The binder covers a patch of a HIRAN domain-containing protein from Alphaproteobacteria, formed mostly by loops, with a short helical stretch and parts of strands. Tyrosines, a histidine and a tryptophan offer aromatic surfaces among charged side chains. The binder is a nanobody of 116 residues, numbered sequentially rather than by an antibody scheme.

Target sequence: MLPQGPAPIKRRGLLAGLAGLAGGLIAPRATQAAAAPSAPILLLESQVAGTAYYDAGKLLKGLSPGQRLTLRRQPDNRHDGLAIEVLVPDAGKLGYVPRIHNQPLARLMDAGKVLHAEVLALTPQEWEKVRIQVWMAG

Starting binder: EVQLVESGGGLVQAGGSLGLSCSASGLIFSDALLGWYRQAPGKQREFVARITPDGITKYADTVKGRFTISRDNAKNTVYLQMNSLKPEDTAVYYCSSVLPGELAYWGQGTLVTVSS

Backbone model:
């Protein structure tokens, strides 16, 4: 189980390779302990496409960085068969994973992989109002 | 591959009118949400107007009643008619388009200068 998505990539770069010293790697040395979870695999950092289209303004007021979002395949989308919706759980649709980025993610999801998303930043003054990261378990 | 090209900018006297156009290629124009933003020197880019695929318009309060956005899907062109221009309308005007599932595309901008 992934306790959380990847740490936001700011300017710490490769120093993130020291991740885990503070937390989940300090398991007891008991031989019966479950294997430590694999580190999350960051797949994409991007804007959510089309937020102006879906009138996401009300949804933005309830969002904060780090908040989890739901990804949902929409293979019947008439504009893009690889479409992936970005949803706020129990609230509504923000938009899409951008078409220029969605192919590998859609193929992973269609192959049964679970992808996770969370808010990186809010930019309500811009056309694309939400930035997200997408990751999967290691 | 998507290209948006603004034209029609220039110098105009306060109280005057100016029409901007934006030609689009490389997209399904009839499905696009289209808009205009502007940026004055030293300021953030601000919303001016947008028009949906079915023709529903929205305007910034500062331009309501003076500016009209329209679209011609046969020509892949969106327009901004600007009337009763004021010096504070001086800015670079940017055309933008949004398709479902895609990031917004932006043009290079066209300068509008309104002299007092």

All structures and outcomes here are computational predictions, and none comes from an assay. Each variant is built on and compared with the parent, the best design up to that point. Changes are always in the binder.

Q: Does changing leucine 33 to threonine, in CDR1, weaken the interaction with the target?

A: Yes, it is predicted to weaken it. Leu33 packs against the target's Tyr53 and Trp127, whereas the variant cannot be placed with confidence. A shorter, more polar side chain probably covers those rings less well.

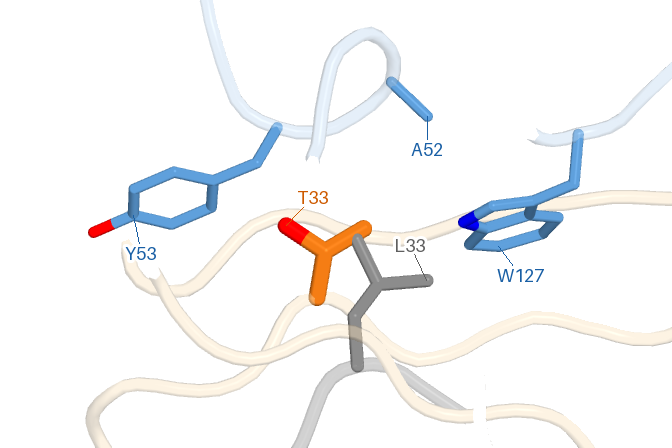
Leucine 33 to threonine is shown with target Ala52, Tyr53 and Trp127, with the old side chain gray, the new one orange and target residues blue. These views use one predicted model apiece and draw its polar contacts as dashes; the text goes by what most predictions agree on, which may be fewer bonds.

Q: Is changing proline 100 to methionine, in CDR3, likely to hurt the interaction?

A: No, predicted binding stays about the same. Pro100 rests on target Tyr53 and His79. Met100 keeps His79 and exchanges Tyr53 for Tyr54 and Tyr96, apparently an even trade of aromatic partners. The parent keeps proline.

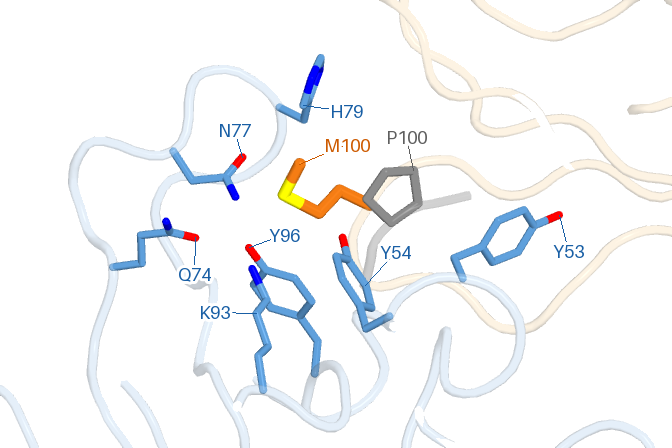
Proline 100 to methionine is shown with target Tyr53, Tyr54, His79 and Tyr96.

Q: Pick the word for predicted binding after changing leucine 103 to tryptophan, in CDR3: stronger or weaker?

A: Weaker. Leu103 nestles among target Gln47, Ala49, Pro98 and Glu128, and tryptophan leaves the binding position uncertain. Its broad, rigid ring may not match a space that suits leucine.

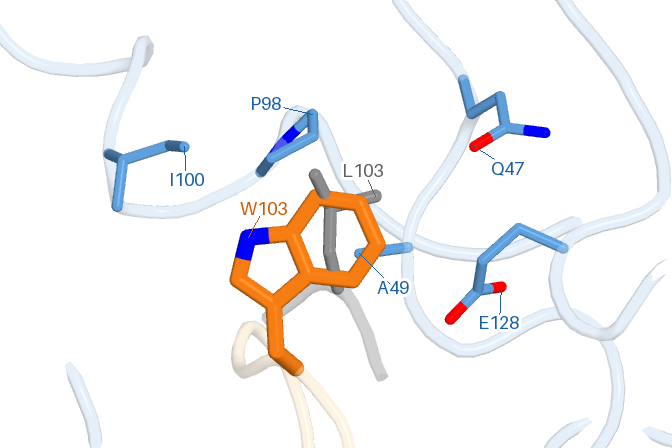
Leucine 103 to tryptophan is shown with target Gln47, Ala49, Pro98 and Glu128.

Q: Does the proline 100 to isoleucine variant weaken or strengthen the association?

A: It is predicted to strengthen it. Where proline touches target Tyr53 and His79, Ile100 lies against Tyr53 and Tyr96. It reaches Tyr96 without giving up Tyr53 as methionine does, which may explain the gain. Ile100 joins the parent.

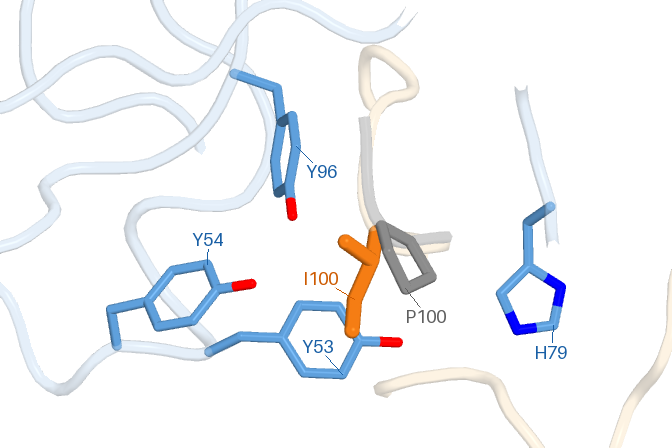
Proline 100 to isoleucine is shown with target Tyr53, Tyr54, His79 and Tyr96.

Q: Does changing proline 53 to isoleucine in CDR2, together with valine 98 to arginine in CDR3, weaken the interaction?

A: Yes, greatly, in the prediction. Both original residues pack on target Tyr53, and Val98 also meets Trp127 and hydrogen-bonds to Tyr53 through its backbone. No reliable complex emerges for the variant. A long, charged arginine may crowd these rings, but the effects of the two changes cannot be separated.

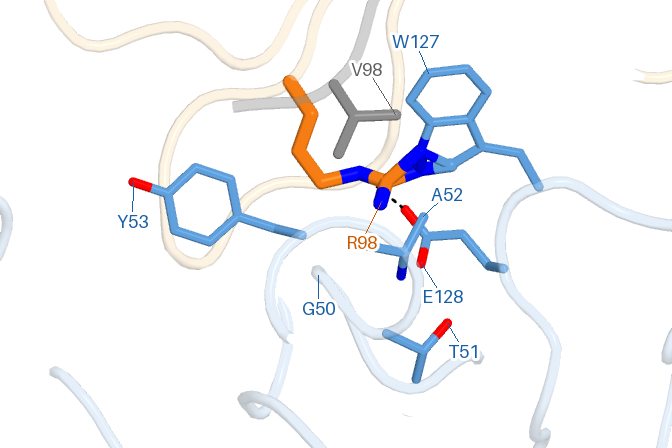
Valine 98 to arginine is shown with target Gly50, Ala52, Tyr53 and Trp127.

Q: Is changing leucine 99 to tryptophan, in CDR3, likely to hurt the interaction?

A: Yes, it is expected to hurt. Leu99 only grazes target Tyr53, and Trp99 only brushes target Arg99. The large ring gains no real packing, though such faint contacts do not explain the decline.

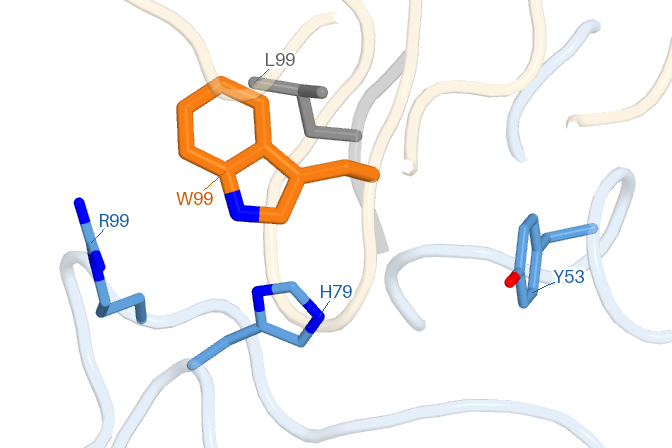
Leucine 99 to tryptophan is shown with target Tyr53, His79 and Arg99.

Q: Is predicted binding stronger or weaker after changing leucine 33 to lysine?

A: Much weaker. In this parent, Leu33 contacts target Ala52, Tyr53 and Trp127, with a backbone hydrogen bond to Tyr53. The lysine variant has no dependable placement. Taken with threonine, this suggests that the site favors a nonpolar side chain and tolerates charge especially poorly.

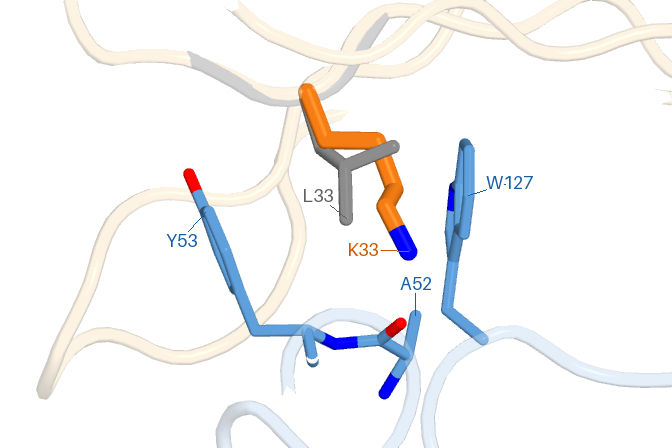
Leucine 33 to lysine, laid onto the earlier design's pose, is shown with target Ala52, Tyr53 and Trp127.

Q: Does the variant combining leucine 103 to tyrosine and alanine 104 to tyrosine, both in CDR3, weaken or strengthen the association?

A: It weakens the modelled association sharply. Leu103 sits against target Gln47, Pro98 and Glu128, while Ala104 touches Trp127 and hydrogen-bonds to Glu128 through its backbone. With the tyrosines, the arrangement becomes uncertain. Adjacent rings may be too bulky here, although neither can be blamed individually.

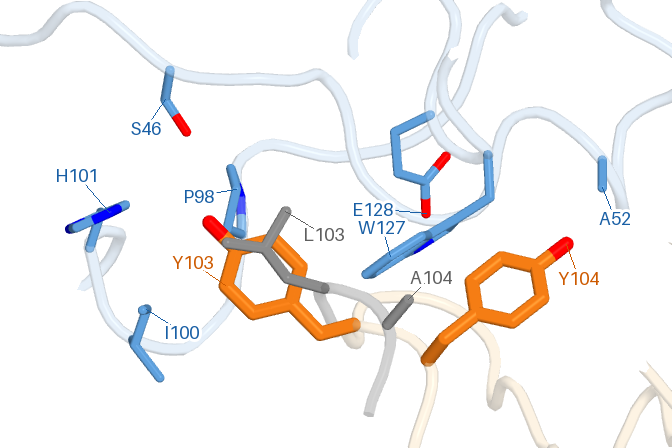
Leucine 103 to tyrosine and alanine 104 to tyrosine are shown with target Pro98, Trp127 and Glu128.

Q: Does changing serine 96 to phenylalanine, in CDR3, weaken the interaction?

A: Yes, the computed interaction weakens. Ser96 both packs against and hydrogen-bonds to target Trp127, while the phenylalanine variant settles into no convincing position. Other binder residues already surround that tryptophan, so there is probably little room for an added ring.

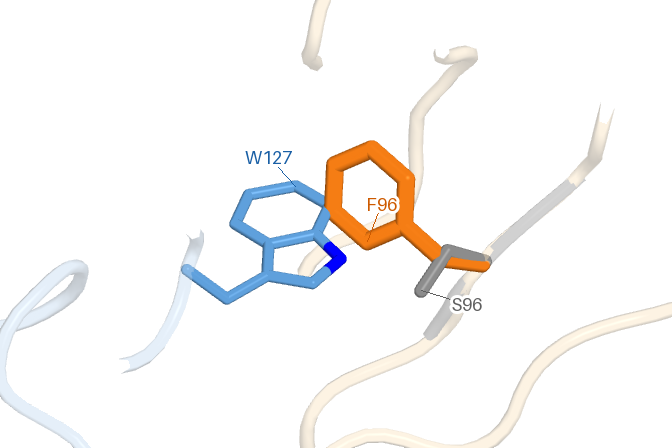
Serine 96 to phenylalanine, laid onto the earlier design's pose, is shown with target Trp127.

Q: Is changing valine 98 to isoleucine likely to hurt the interaction?

A: Yes, the prediction is that it hurts. Val98 fits against target Tyr53 and Trp127, with its backbone bonded to Tyr53, but the isoleucine variant cannot be reliably positioned. The chemistry is nearly identical, so the extra carbon may simply exceed the available space.

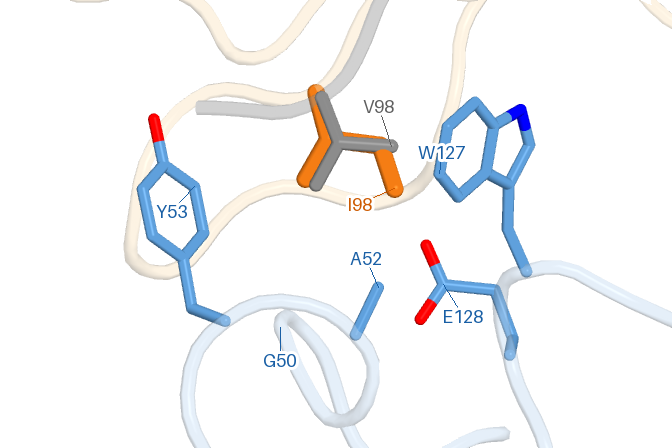
Valine 98 to isoleucine is shown with target Ala52, Tyr53 and Trp127.

Q: Pick the word for predicted binding after changing leucine 103 to isoleucine: stronger or weaker?

A: Weaker, by a wide margin. Leucine's packing on target Gln47, Pro98 and Glu128 gives way to an uncertain complex. Isoleucine is the same size but branches nearer the backbone. Together with the aromatic replacements, this suggests that the site selects for leucine's particular shape.

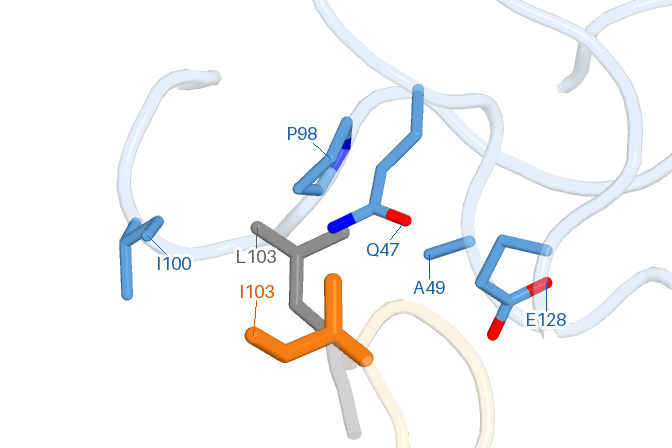
Leucine 103 to isoleucine is shown with target Gln47, Ala49, Pro98 and Glu128.

Q: Does the serine 96 to threonine variant weaken or strengthen the association?

A: It is predicted to weaken it. Thr96 still touches target Trp127 but lacks serine's hydrogen bond to it, and a new salt bridge between binder Lys58 and target Asp55 does not compensate. As with phenylalanine, added bulk beside the tryptophan seems unwelcome.

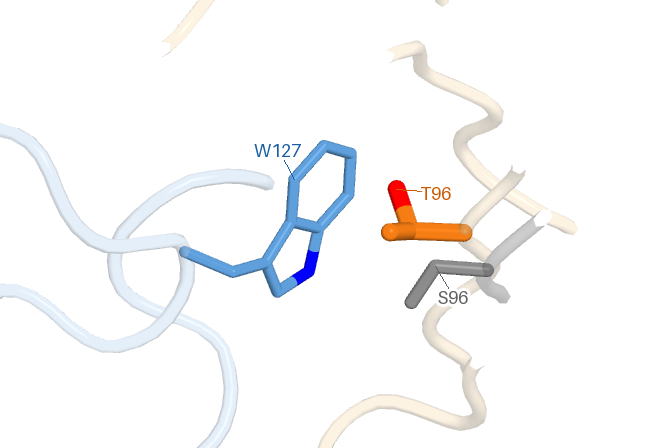
Serine 96 to threonine is shown with target Trp127.

Q: Does changing glycine 101 to valine, in CDR3, weaken the interaction?

A: No, the predicted interaction tightens greatly. Gly101 offers only a hydrogen bond between its backbone and that of target Arg99. Val101 retains this and packs against target His79, Tyr96 and Arg99, while binder Ile100 gains contact with target Tyr54 and His79. Valine appears to fill space that glycine leaves empty, and it is carried forward.

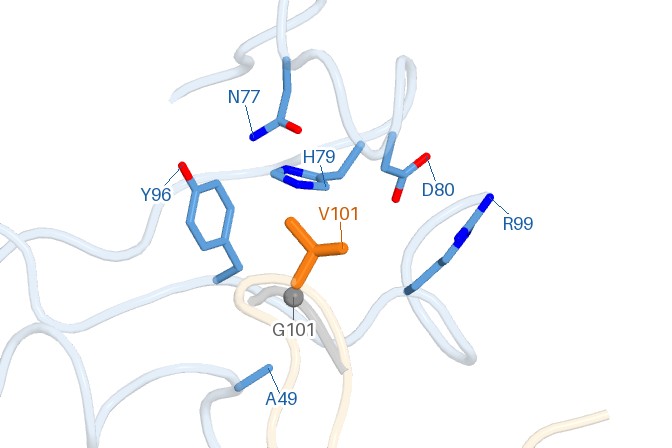
Glycine 101 to valine is shown with target His79, Tyr96 and Arg99.

Q: Is changing glycine 35 to lysine in CDR1, along with glutamate 102 to arginine in CDR3, likely to hurt the interaction?

A: Yes, it is expected to hurt badly. Gly35 lies at the fringe of target Trp127, and Glu102 packs on and forms a salt bridge with target Arg99. The variant yields no trustworthy complex. Arginine could repel Arg99 and lysine could crowd Trp127, but their shares are unknown.

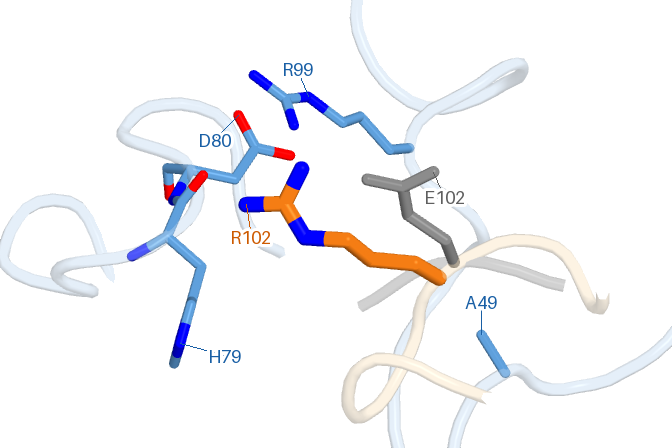
Glutamate 102 to arginine, laid onto the earlier design's pose, is shown with target His79, Asp80 and Arg99.

Q: Is predicted binding stronger or weaker after changing glutamate 102 to aspartate?

A: Much weaker. Asp102 preserves the salt bridge to target Arg99 but loses glutamate's packing against it. The shorter side chain may reach less comfortably in this parent, though that hardly accounts for so large a drop.

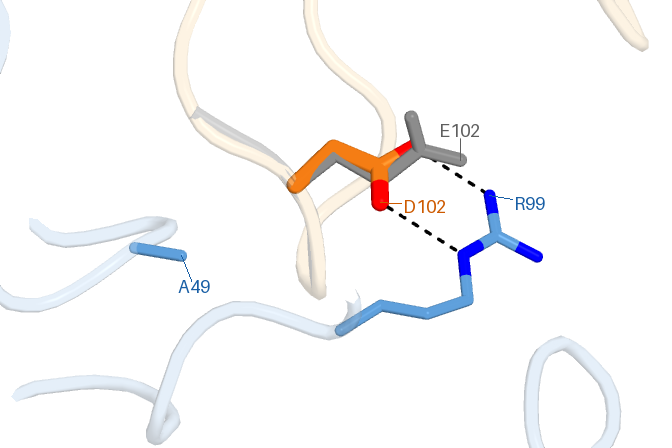
Glutamate 102 to aspartate is shown with target Ala49 and Arg99.

Q: Does the variant combining valine 98 to alanine and glutamate 102 to aspartate weaken or strengthen the association?

A: It strengthens the modelled association, and both changes enter the parent. Ala98 stays on target Trp127 without valine's backbone bond to Tyr53, and Asp102 again keeps only the salt bridge to target Arg99. Binder Asp31 and Leu99 gain packing on target His79 as Ile100 leaves it. Target Trp127 loses its contact with binder Arg50 and its hydrogen bond with Ser96.

Since aspartate alone does much worse in the same parent, alanine makes the difference, perhaps by giving CDR3 room to resettle. Its effect without aspartate is untested.

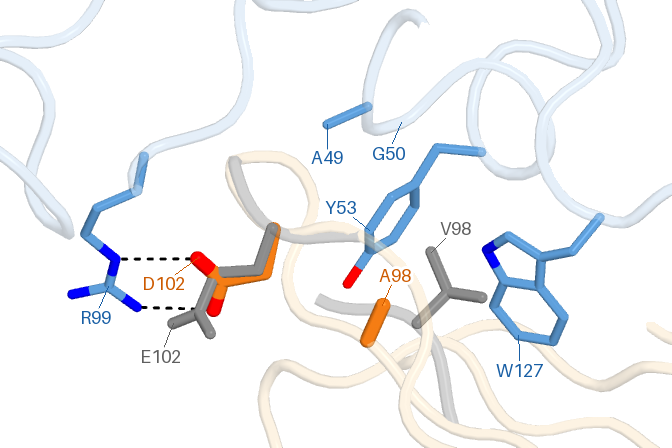
Valine 98 to alanine and glutamate 102 to aspartate are shown with target Tyr53, Arg99 and Trp127.

Q: Does changing leucine 99 to glycine weaken the interaction?

A: No, the predicted interaction is essentially unaffected. Leucine's packing on target His79 is replaced by a backbone hydrogen bond to target Gly50. Binder Tyr37, Arg45 and Arg50 gain contacts with target Gln125, Glu126 and Trp127 respectively, while binder Asp31, Pro53 and Ile100 lose theirs with target His79, Tyr53 and Tyr96. These shifts seem to cancel, and the parent keeps leucine.

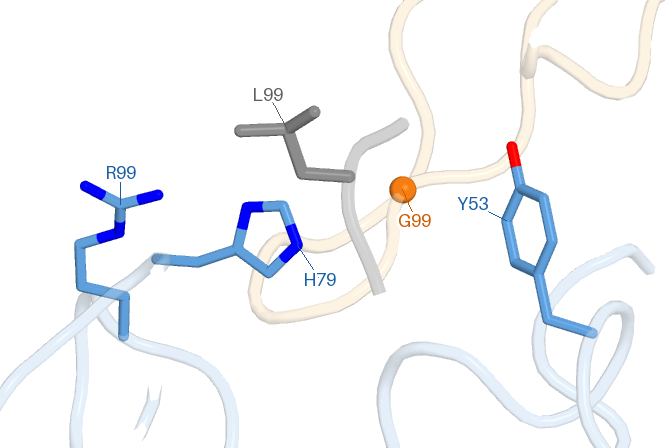
Leucine 99 to glycine is shown with target Tyr53, His79 and Arg99.

Q: Is changing alanine 32 to glycine in CDR1, together with leucine 99 to phenylalanine, likely to hurt the interaction?

A: Yes, severely, according to the prediction. Position 32 has no lasting target contact either way. Phe99 gives up leucine's packing on target His79 and merely skims target Arg99. Binder Ile100 picks up His79 but loses its backbone bond to target Gly50. The result echoes tryptophan at 99, although glycine could also contribute by loosening CDR1.

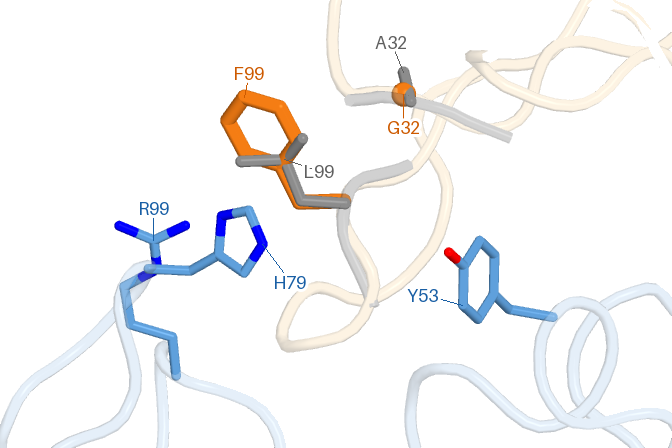
Alanine 32 to glycine and leucine 99 to phenylalanine are shown with target Tyr53, His79 and Arg99.

The best design overall carries valine 98 to alanine, proline 100 to isoleucine, glycine 101 to valine and glutamate 102 to aspartate. It is predicted to bind far better than the starting binder, with a confidently modelled interface.

Final binder: EVQLVESGGGLVQAGGSLGLSCSASGLIFSDALLGWYRQAPGKQREFVARITPDGITKYADTVKGRFTISRDNAKNTVYLQMNSLKPEDTAVYYCSSALIVDLAYWGQGTLVTVSS

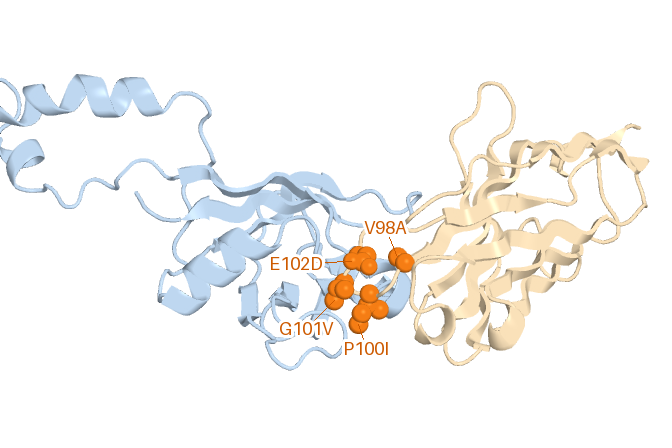
The whole final complex is shown with the target pale blue, the binder pale orange and side chains that differ from the start as orange spheres.

The predictions favor a binder that fits closely around the target's aromatic rings. Target Trp127 is enclosed by binder Leu33, Tyr37, Ser96, Ala98, Ala104 and Trp106. Here they favor nonpolar leucine at 33, which also covers target Tyr53, and small side chains at 96 and 98.

Further along CDR3, they favor branched hydrophobic residues: isoleucine at 100 against target Tyr53 and Tyr96, and valine at 101 against target Tyr96 and Arg99, with backbone bonds to target Gly50 and Arg99. Position 102 suits an acid facing Arg99, with aspartate favored only alongside Ala98. Position 103 suits leucine specifically, against target Ala49, Pro98 and Glu128, while 99 accepts leucine or glycine.

The predictions argue against polar or charged replacements at 33, added bulk at 96 or 98, and aromatic rings at 99 or 103. Positive charge at 102 also looks unfavorable, though it appears only in a paired change.